# Designing an antibody Fv against an Anaerovibrio DUF1934 protein

The target is a DUF1934 domain-containing protein from Anaerovibrio.

Target sequence: MSEVNAGLDKVKISIRARQEAPDGHVENLHHRMKGRYFFKGGKHYLRYEDKYLDGESRVPTTIKVSDEELVILRHGAAKTEQRFVPRQETRSDYHTPYGVMELVMRTERLQSCFAESSGCAKVAYHLTANGSPVGNYEIEIKVEAD

Starting binder, numbered sequentially along each chain: VH: QVQLKESGPGLVAPSQSLSITCTVSGFSLSSNVVNWVRQPPGKGLEWLGMILSDGDTYYNSALKSRLSISKDNSKSQVFLKMNSLHTDDTARYYCARLQQFIMDYWGQGTTLTVSS VL: DIQMTQSPASLSASVGETVTITCRASGNIQFFLAWYQQKQGKSPQLLVYYASTLADGVPSRFSGSGSGTQYSLKINSLQPEDFGSYYCQHSYEPPFTFGGGTKLEIK

A model of the two together, with the target as the first chain:
Amino acid sequence: MSEVNAGLDKVKISIRARQEAPDGHVENLHHRMKGRYFFKGGKHYLRYEDKYLDGESRVPTTIKVSDEELVILRHGAAKTEQRFVPRQETRSDYHTPYGVMELVMRTERLQSCFAESSGCAKVAYHLTANGSPVGNYEIEIKVEAD
Amino acid sequence: QVQLKESGPGLVAPSQSLSITCTVSGFSLSSNVVNWVRQPPGKGLEWLGMILSDGDTYYNSALKSRLSISKDNSKSQVFLKMNSLHTDDTARYYCARLQQFIMDYWGQGTTLTVSS
Amino acid sequence: DIQMTQSPASLSASVGETVTITCRASGNIQFFLAWYQQKQGKSPQLLVYYASTLADGVPSRFSGSGSGTQYSLKINSLQPEDFGSYYCQHSYEPPFTFGGGTKLEIK
Repeated sequence: MSEVNAGLDKVKISIRARQEAPDGHVENLHHRMKGRYFFKGGKHYLRYEDKYLDGESRVPTTIKVSDEELVILRHGAAKTEQRFVPRQETRSDYHTPYGVMELVMRTERLQSCFAESSGCAKVAYHLTANGSPVGNYEIEIKVEAD
Repeated sequence: QVQLKESGPGLVAPSQSLSITCTVSGFSLSSNVVNWVRQPPGKGLEWLGMILSDGDTYYNSALKSRLSISKDNSKSQVFLKMNSLHTDDTARYYCARLQQFIMDYWGQGTTLTVSS
Repeated sequence: DIQMTQSPASLSASVGETVTITCRASGNIQFFLAWYQQKQGKSPQLLVYYASTLADGVPSRFSGSGSGTQYSLKINSLQPEDFGSYYCQHSYEPPFTFGGGTKLEIK
């Protein structure tokens, strides 16, 4: 059971993504942003807007974390929802006027720990897009009071 | 087999209008998406726009006021129209099919020269 | 609009060398990234799609990688038929912009 964290409301969020391509090549990405944290209904919520290098594009993003799942909800060009459940395969359709992408996430591990002044969530999964393996991902989300 | 072929006027004077035709075969325009791309001599590729299966269009933001893309499904033809030409519009113009977020088949392109 | 910054603009290499070309997106395009090869006087051809999947018939010495905003194309053991121009393009949301291109020349 996750505890309410009274010291986390305005937060600094660090997201590290490690991708291993099907040929074994590895890439790492590190993105830092500011956002909001709240605890509701047994779940930890992170809410932020991604800002691109030009500073003009924004993608409202919500990450919901519990002991049983991690969900990433994005309101970009199309609304998307990626749900990660340990040792399960989940599906999400990315629908646009110019194409449909079926995403399949096979989640290997999900870990989370939220405390009074910090939080962390880590998910490891395999991604397939329209039947093509995209790679193995490890996403680490770190949160601390701003 | 999937093919696309562009045809156009070759040479046009500045301030005039351009119309280039993409004739396709091996797939239906009523269920596929076609893109337009250009390449000025010695330069890179520039995405111009696309027309969806239902006829809706998207355009390059910088060129939107001068571009129009349309099609005739029964003739298997896609049309690129560009108004108010200037010499910077000199380029090779391509059409290409978009399939599942990928431009998988390209035409050979046709050259437009804008010159006095 | 999402812009693609491709580097280097030109590259000289010898047969047998390994080269890497990079693209940076101004916003998160996830894996909606393709690489096209264009040989002199020819139309572009699809090389890699969904960031890392090789198109049919593409030699395994080519590989693509990346996610989010950073992407790369690697060519191992460069062959004479590999010289030409290379372009990245995103297809995350219109406009589907291209990178500026990389001209790969043989030393």

All structures and binding changes here are computational predictions, not experimental observations.

## 1. VH L98R

Could VH L98R give the binder a tighter predicted hold? No, a far looser one. VH Leu98 only grazes target Tyr98, and with arginine no reliable complex is modelled. A long, charged side chain may be hard to accommodate here.

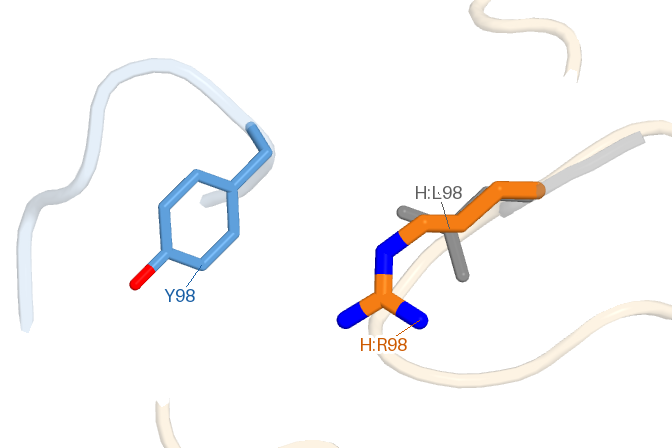
VH L98R overlaid on the earlier pose near target Tyr98, with the old side chain gray, the new one orange and the target blue. The close-ups each come from a single predicted structure, whose polar contacts are dashed; the text follows the consensus of the predictions, so the two can differ.

## 2. VH F101I

Is the VH F101I variant predicted to bind more tightly than the running best? No; computed binding is much weaker. VH Phe101 lies against target Tyr94, Thr96 and Tyr98 through Met101, whereas the variant cannot be placed confidently. In this background, branched isoleucine seems a poor substitute for the broad ring.

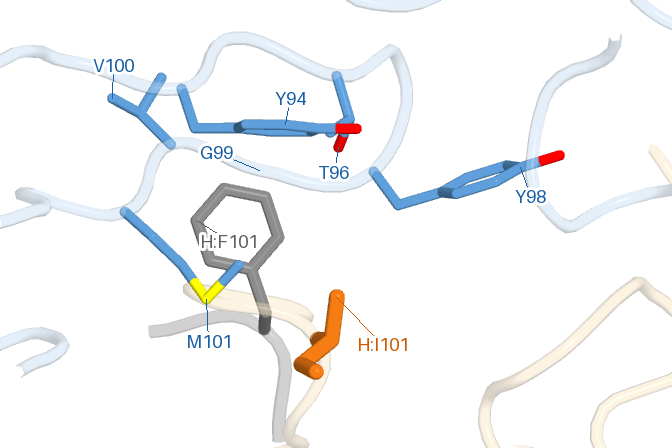
VH F101I with target Tyr94, Thr96 and Tyr98 through Met101.

## 3. VH L52T

What is the predicted effect of VH L52T on binding? Positive, and this variant becomes the running best. Leucine contacts target Pro97; threonine also reaches target Tyr98, as VH Val33 now does. The smaller side chain may let this target loop settle closer.

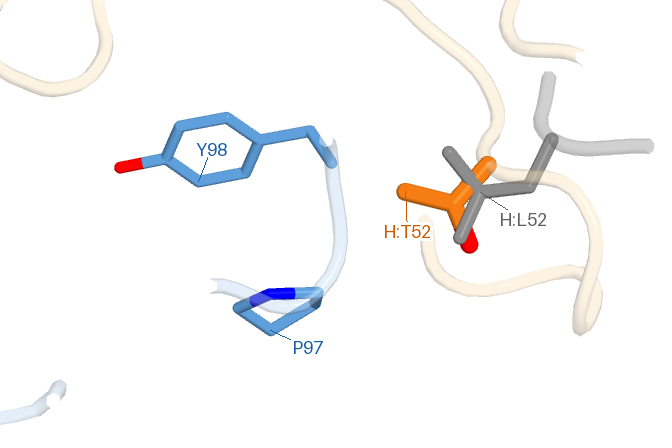
VH L52T beside target Pro97 and Tyr98.

## 4. VL F31M

Assume VL F31M is introduced. Is binding predicted to drop? Yes, sharply. VL Phe31 covers a hydrophobic patch of target Met101, Leu103, Leu127, Ala129 and Val134. Methionine yields no dependable pose, suggesting that the patch needs a flat, rigid shape as well as nonpolar character.

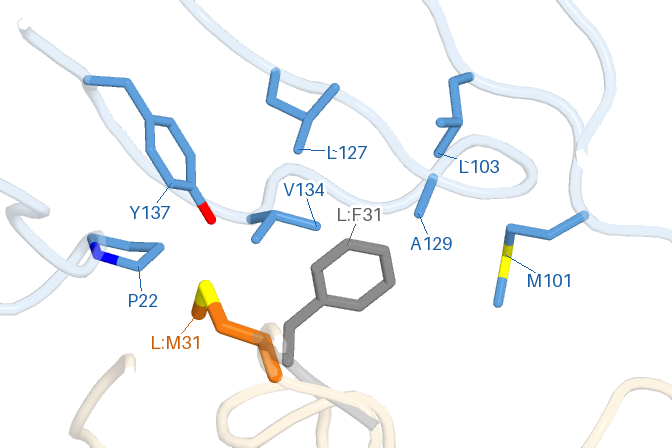
VL F31M overlaid on the earlier pose near target Met101, Leu103, Leu127, Ala129 and Val134.

## 5. VL F96Y

In predicted binding, is VL F96Y an improvement or a regression? A large regression. VL Phe96 rests against target Tyr98, and tyrosine leaves the binding mode uncertain. The added hydroxyl may lack either room or a hydrogen-bond partner.

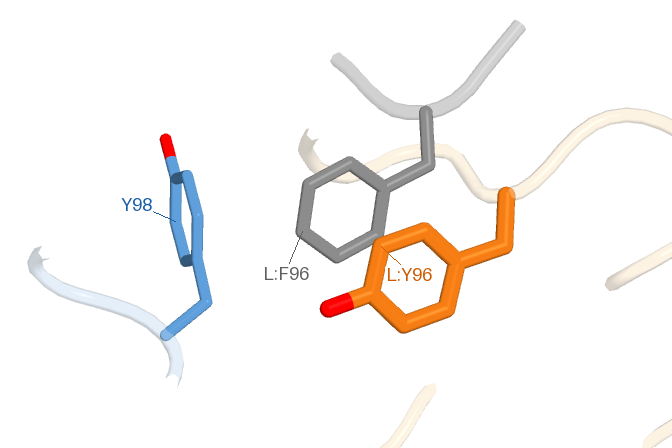
VL F96Y beside target Tyr98.

## 6. VL Y50E

Could VL Y50E tighten the modelled hold? No, it loosens it greatly. VL Tyr50 touches target Met101 and hydrogen-bonds to target Asn130; with glutamate, no convincing complex emerges. Placing a negative charge against this partly nonpolar surface is plausibly costly.

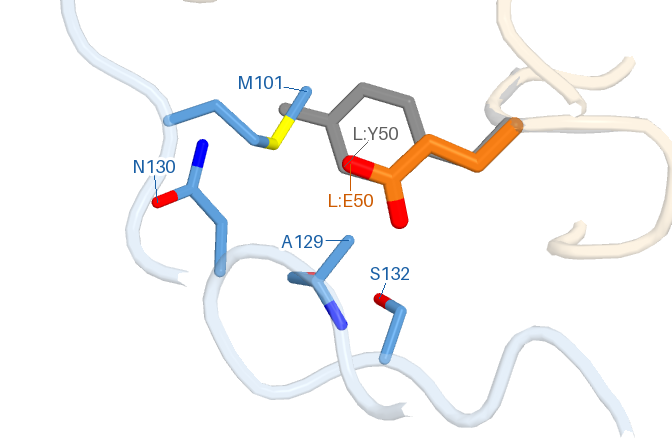
VL Y50E overlaid on the earlier pose near target Met101, Ala129, Asn130 and Ser132.

## 7. VL E93V

Is the VL E93V variant expected to bind more tightly than the running best? Yes, and it takes over, retaining VH L52T. Glutamate leans on target Tyr52, while valine only brushes target Leu53, Tyr94 and Tyr98. Neighboring VL Tyr92 gains contact with target Leu53. The benefit may come from removing a charge or shifting the loop, since valine itself packs so lightly.

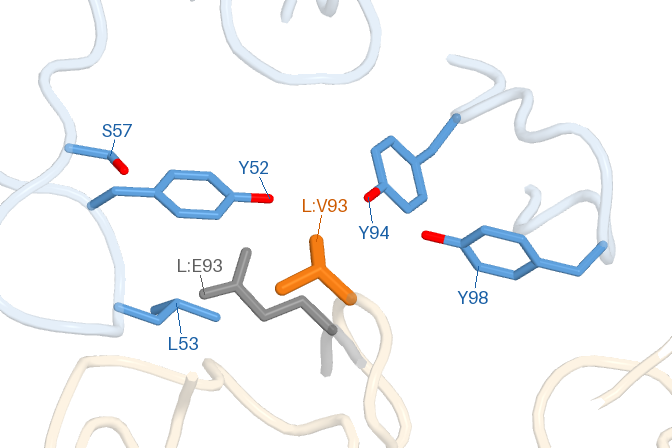
VL E93V with target Tyr52, Leu53, Tyr94 and Tyr98.

## 8. VL Y50R

How does VL Y50R affect predicted binding? Neutrally, so tyrosine stays. Arginine preserves packing against target Met101 and Ala129 but hydrogen-bonds to target Ser132 instead of Asn130. Elsewhere, the VL Tyr92 backbone gains a hydrogen bond to target Tyr94, and VL Ser67 leaves target Gln19. These exchanges appear to balance.

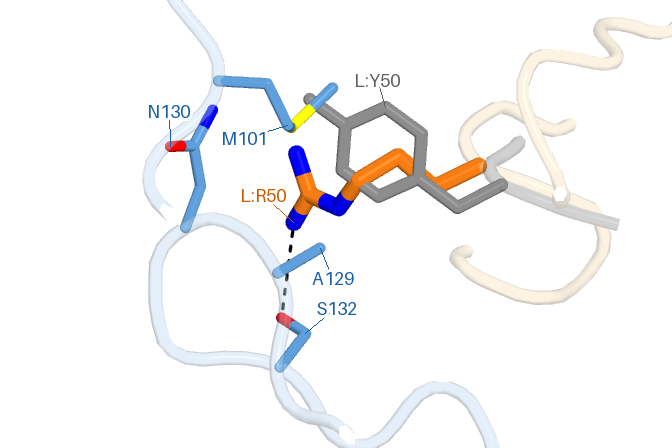
VL Y50R with target Met101, Ala129, Asn130 and Ser132.

## 9. VL P94I

Suppose VL P94I is made. Is binding predicted to fall? No, it stays about level, and proline is kept. Both side chains contact target Tyr98. VH Leu98 gains contact with that tyrosine as VH Tyr58 loses it, and the VL Tyr92 backbone bonds to target Tyr94, with no evident net benefit.

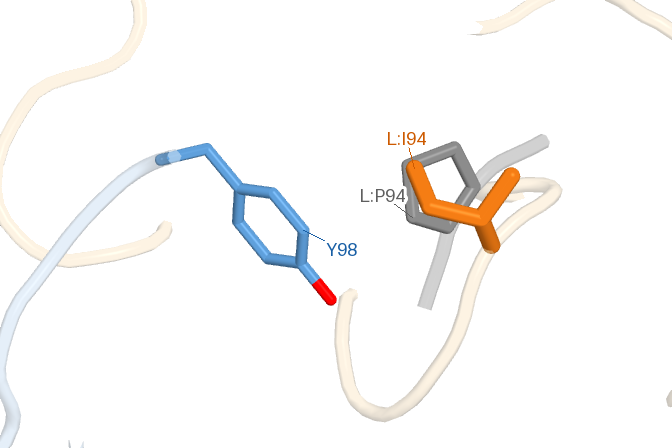
VL P94I beside target Tyr98.

## 10. VL Y92T and VL P94D

Is VL Y92T with VL P94D a predicted improvement or regression? Neither; it performs on par and is not adopted. VL Tyr92 contacts target Leu53 and Tyr94, with a backbone hydrogen bond to target Tyr98. Threonine keeps the Leu53 contact, but its backbone bond goes to target Tyr52. VL Asp94 retains proline's contact with target Tyr98 and adds hydrogen bonding. Meanwhile, VH Val33 and Thr52 lose their contacts with that target loop, perhaps offsetting the gain.

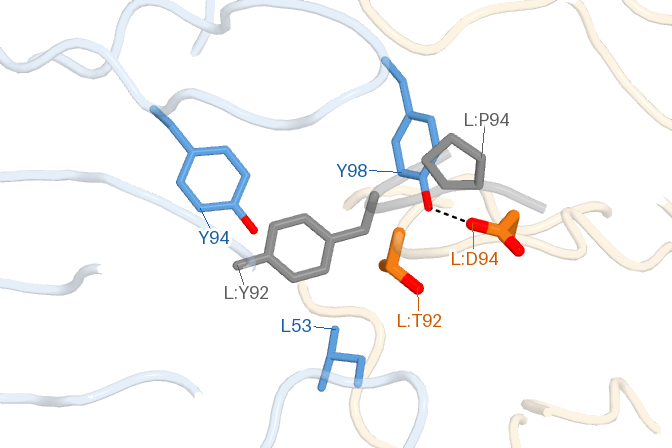
VL Y92T and P94D with target Leu53, Tyr94 and Tyr98.

## 11. VH Q100Y and VL P94Y

Could VH Q100Y with VL P94Y give a tighter computed hold? No, a much looser one. Beforehand, VH Gln100 just reaches target Asn130 and VL Pro94 sits against target Tyr98; afterward, there is no trustworthy pose. Added bulk may crowd the interface, but neither mutation can be singled out.

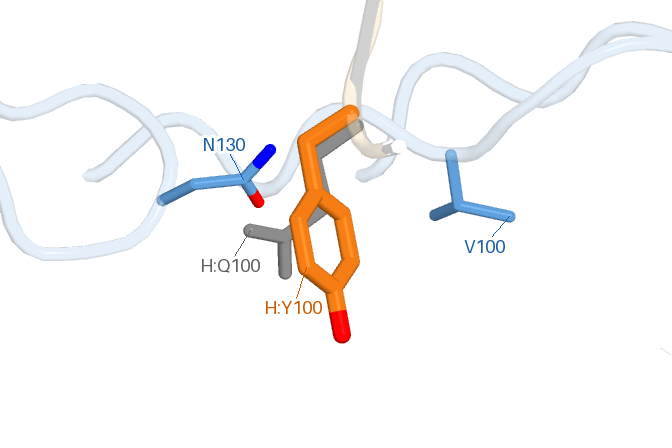
VH Q100Y overlaid on the earlier pose near target Val100 and Asn130.

## 12. VH T52W

Does the VH T52W variant bind more tightly in the model? No; predicted binding is far weaker. Threonine fits against target Pro97 and Tyr98, whereas tryptophan leaves the complex unresolved. Since leucine also fits here, the indole is probably just too large.

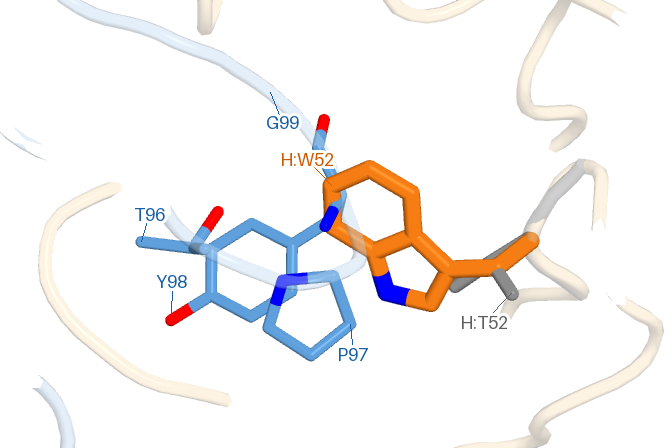
VH T52W overlaid on the earlier pose near target Thr96 through Gly99.

## 13. VL Y50I

What is the computed effect of VL Y50I on binding? Neutral, so the running best stands. Isoleucine keeps contact with target Met101 and Ala129 and reaches Ser132, but lacks tyrosine's hydrogen bond to target Asn130. That bond looks dispensable, although a new one between the VL Tyr92 backbone and target Tyr94 may compensate.

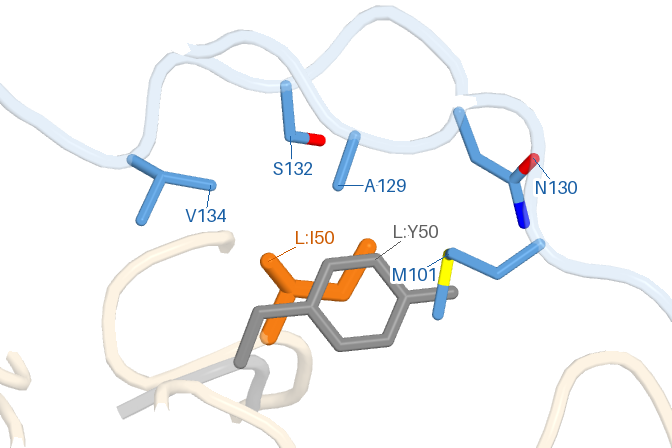
VL Y50I with target Met101, Ala129, Asn130, Ser132 and Val134.

## 14. VH F101I and VL S52F

Assume VH F101I and VL S52F are introduced together. Is binding predicted to drop? No, it stays roughly level, and neither is carried forward. Of the ring's broad footprint, VH Ile101 retains only target Tyr94 and Gly99. VL Ser52 skims target Pro22, Pro133 and Val134, whereas phenylalanine packs against target Ala21, Pro22 and Val134. Compensation is conceivable, but this pair alone cannot establish it.

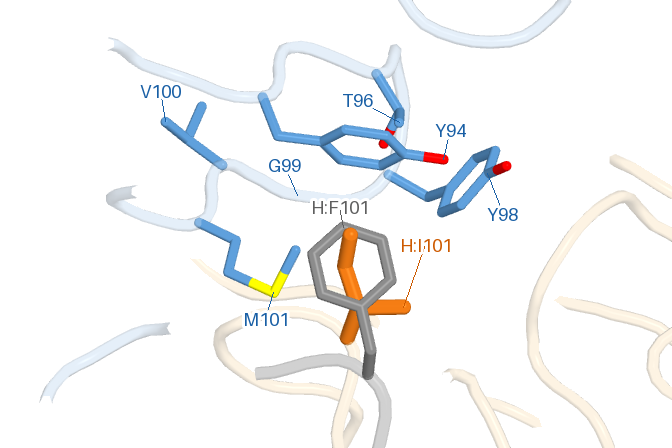
VH F101I in the paired variant, with target Tyr94, Thr96 and Tyr98 through Met101.

## 15. VH F101I

Is VH F101I alone a predicted improvement or regression over the current running best? Neither; it is about equal, and phenylalanine stays. Contact again shrinks to target Tyr94 and Gly99, while VH Leu98 picks up target Tyr98. VL S52F is therefore not needed for this tolerance. The background differs from variant 2 by VH L52T and VL E93V, which may cushion the loss, though the contacts do not clearly show how.

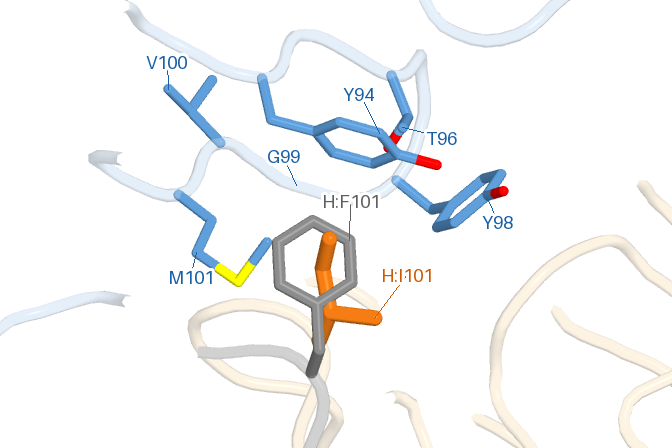
VH F101I with target Tyr94, Thr96 and Tyr98 through Met101.

## 16. VH T52L and VL Y92S

Could VH T52L with VL Y92S give a tighter predicted hold? Yes, and this variant becomes the running best. The restored VH Leu52 contacts target Pro97 and Tyr98, as threonine does. VL Ser92 gives up tyrosine's packing against target Leu53 and Tyr94 but keeps the backbone hydrogen bond to target Tyr98. VH Val33, VL Phe31 and VL Tyr50 also lose some packing. These contacts do not explain the gain, and neither mutation can be credited alone.

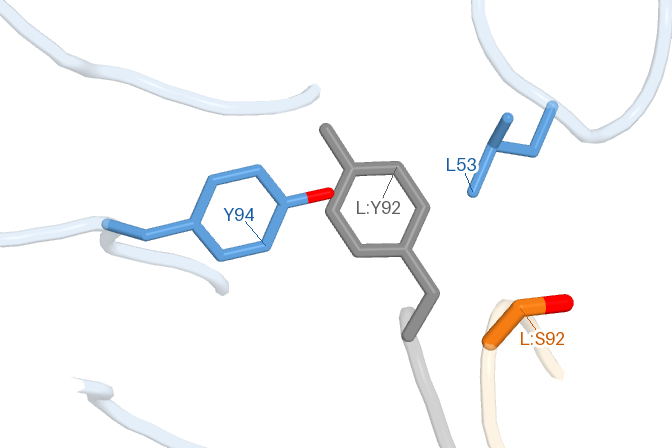
VL Y92S with target Leu53 and Tyr94.

## What the target wants from a binder

Variant 16 is the overall best, with far better predicted binding than the start. Because VH position 52 returns to leucine, its only net mutations are VL Y92S and VL E93V.

Final binder: VH: QVQLKESGPGLVAPSQSLSITCTVSGFSLSSNVVNWVRQPPGKGLEWLGMILSDGDTYYNSALKSRLSISKDNSKSQVFLKMNSLHTDDTARYYCARLQQFIMDYWGQGTTLTVSS VL: DIQMTQSPASLSASVGETVTITCRASGNIQFFLAWYQQKQGKSPQLLVYYASTLADGVPSRFSGSGSGTQYSLKINSLQPEDFGSYYCQHSSVPPFTFGGGTKLEIK

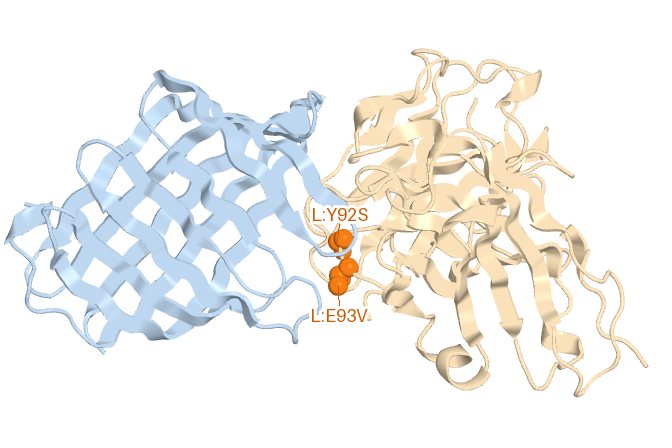
The final complex, with the target pale blue, the binder pale orange and the changed side chains, VL Ser92 and Val93, as orange spheres.

The predictions favor largely hydrophobic surroundings for target Tyr98, supplied by VH Met50, Leu52, Tyr58 and Phe101 and by VL Pro94 and Phe96, plus a backbone hydrogen bond at VL position 92. Around target Met101, VL Phe31, Phe32 and Tyr50 provide aromatic cover.

They favor keeping phenylalanine at VL 31 and 96. It is also the safer choice at VH 101, where tolerance of isoleucine depends on the background. VH 52 suits leucine or threonine, and VL 92 needs no ring. VL 93 prefers valine to glutamate, with valine finally lying against target Tyr52, Leu53 and Asp54. VL 50 accepts tyrosine, arginine or isoleucine, while VL 94 accepts proline, isoleucine or, alongside VL Y92T, aspartate.

The predictions disfavor arginine at VH 98, tryptophan at VH 52, methionine at VL 31, glutamate at VL 50, tyrosine at VL 96, and tyrosines placed together at VH 100 and VL 94.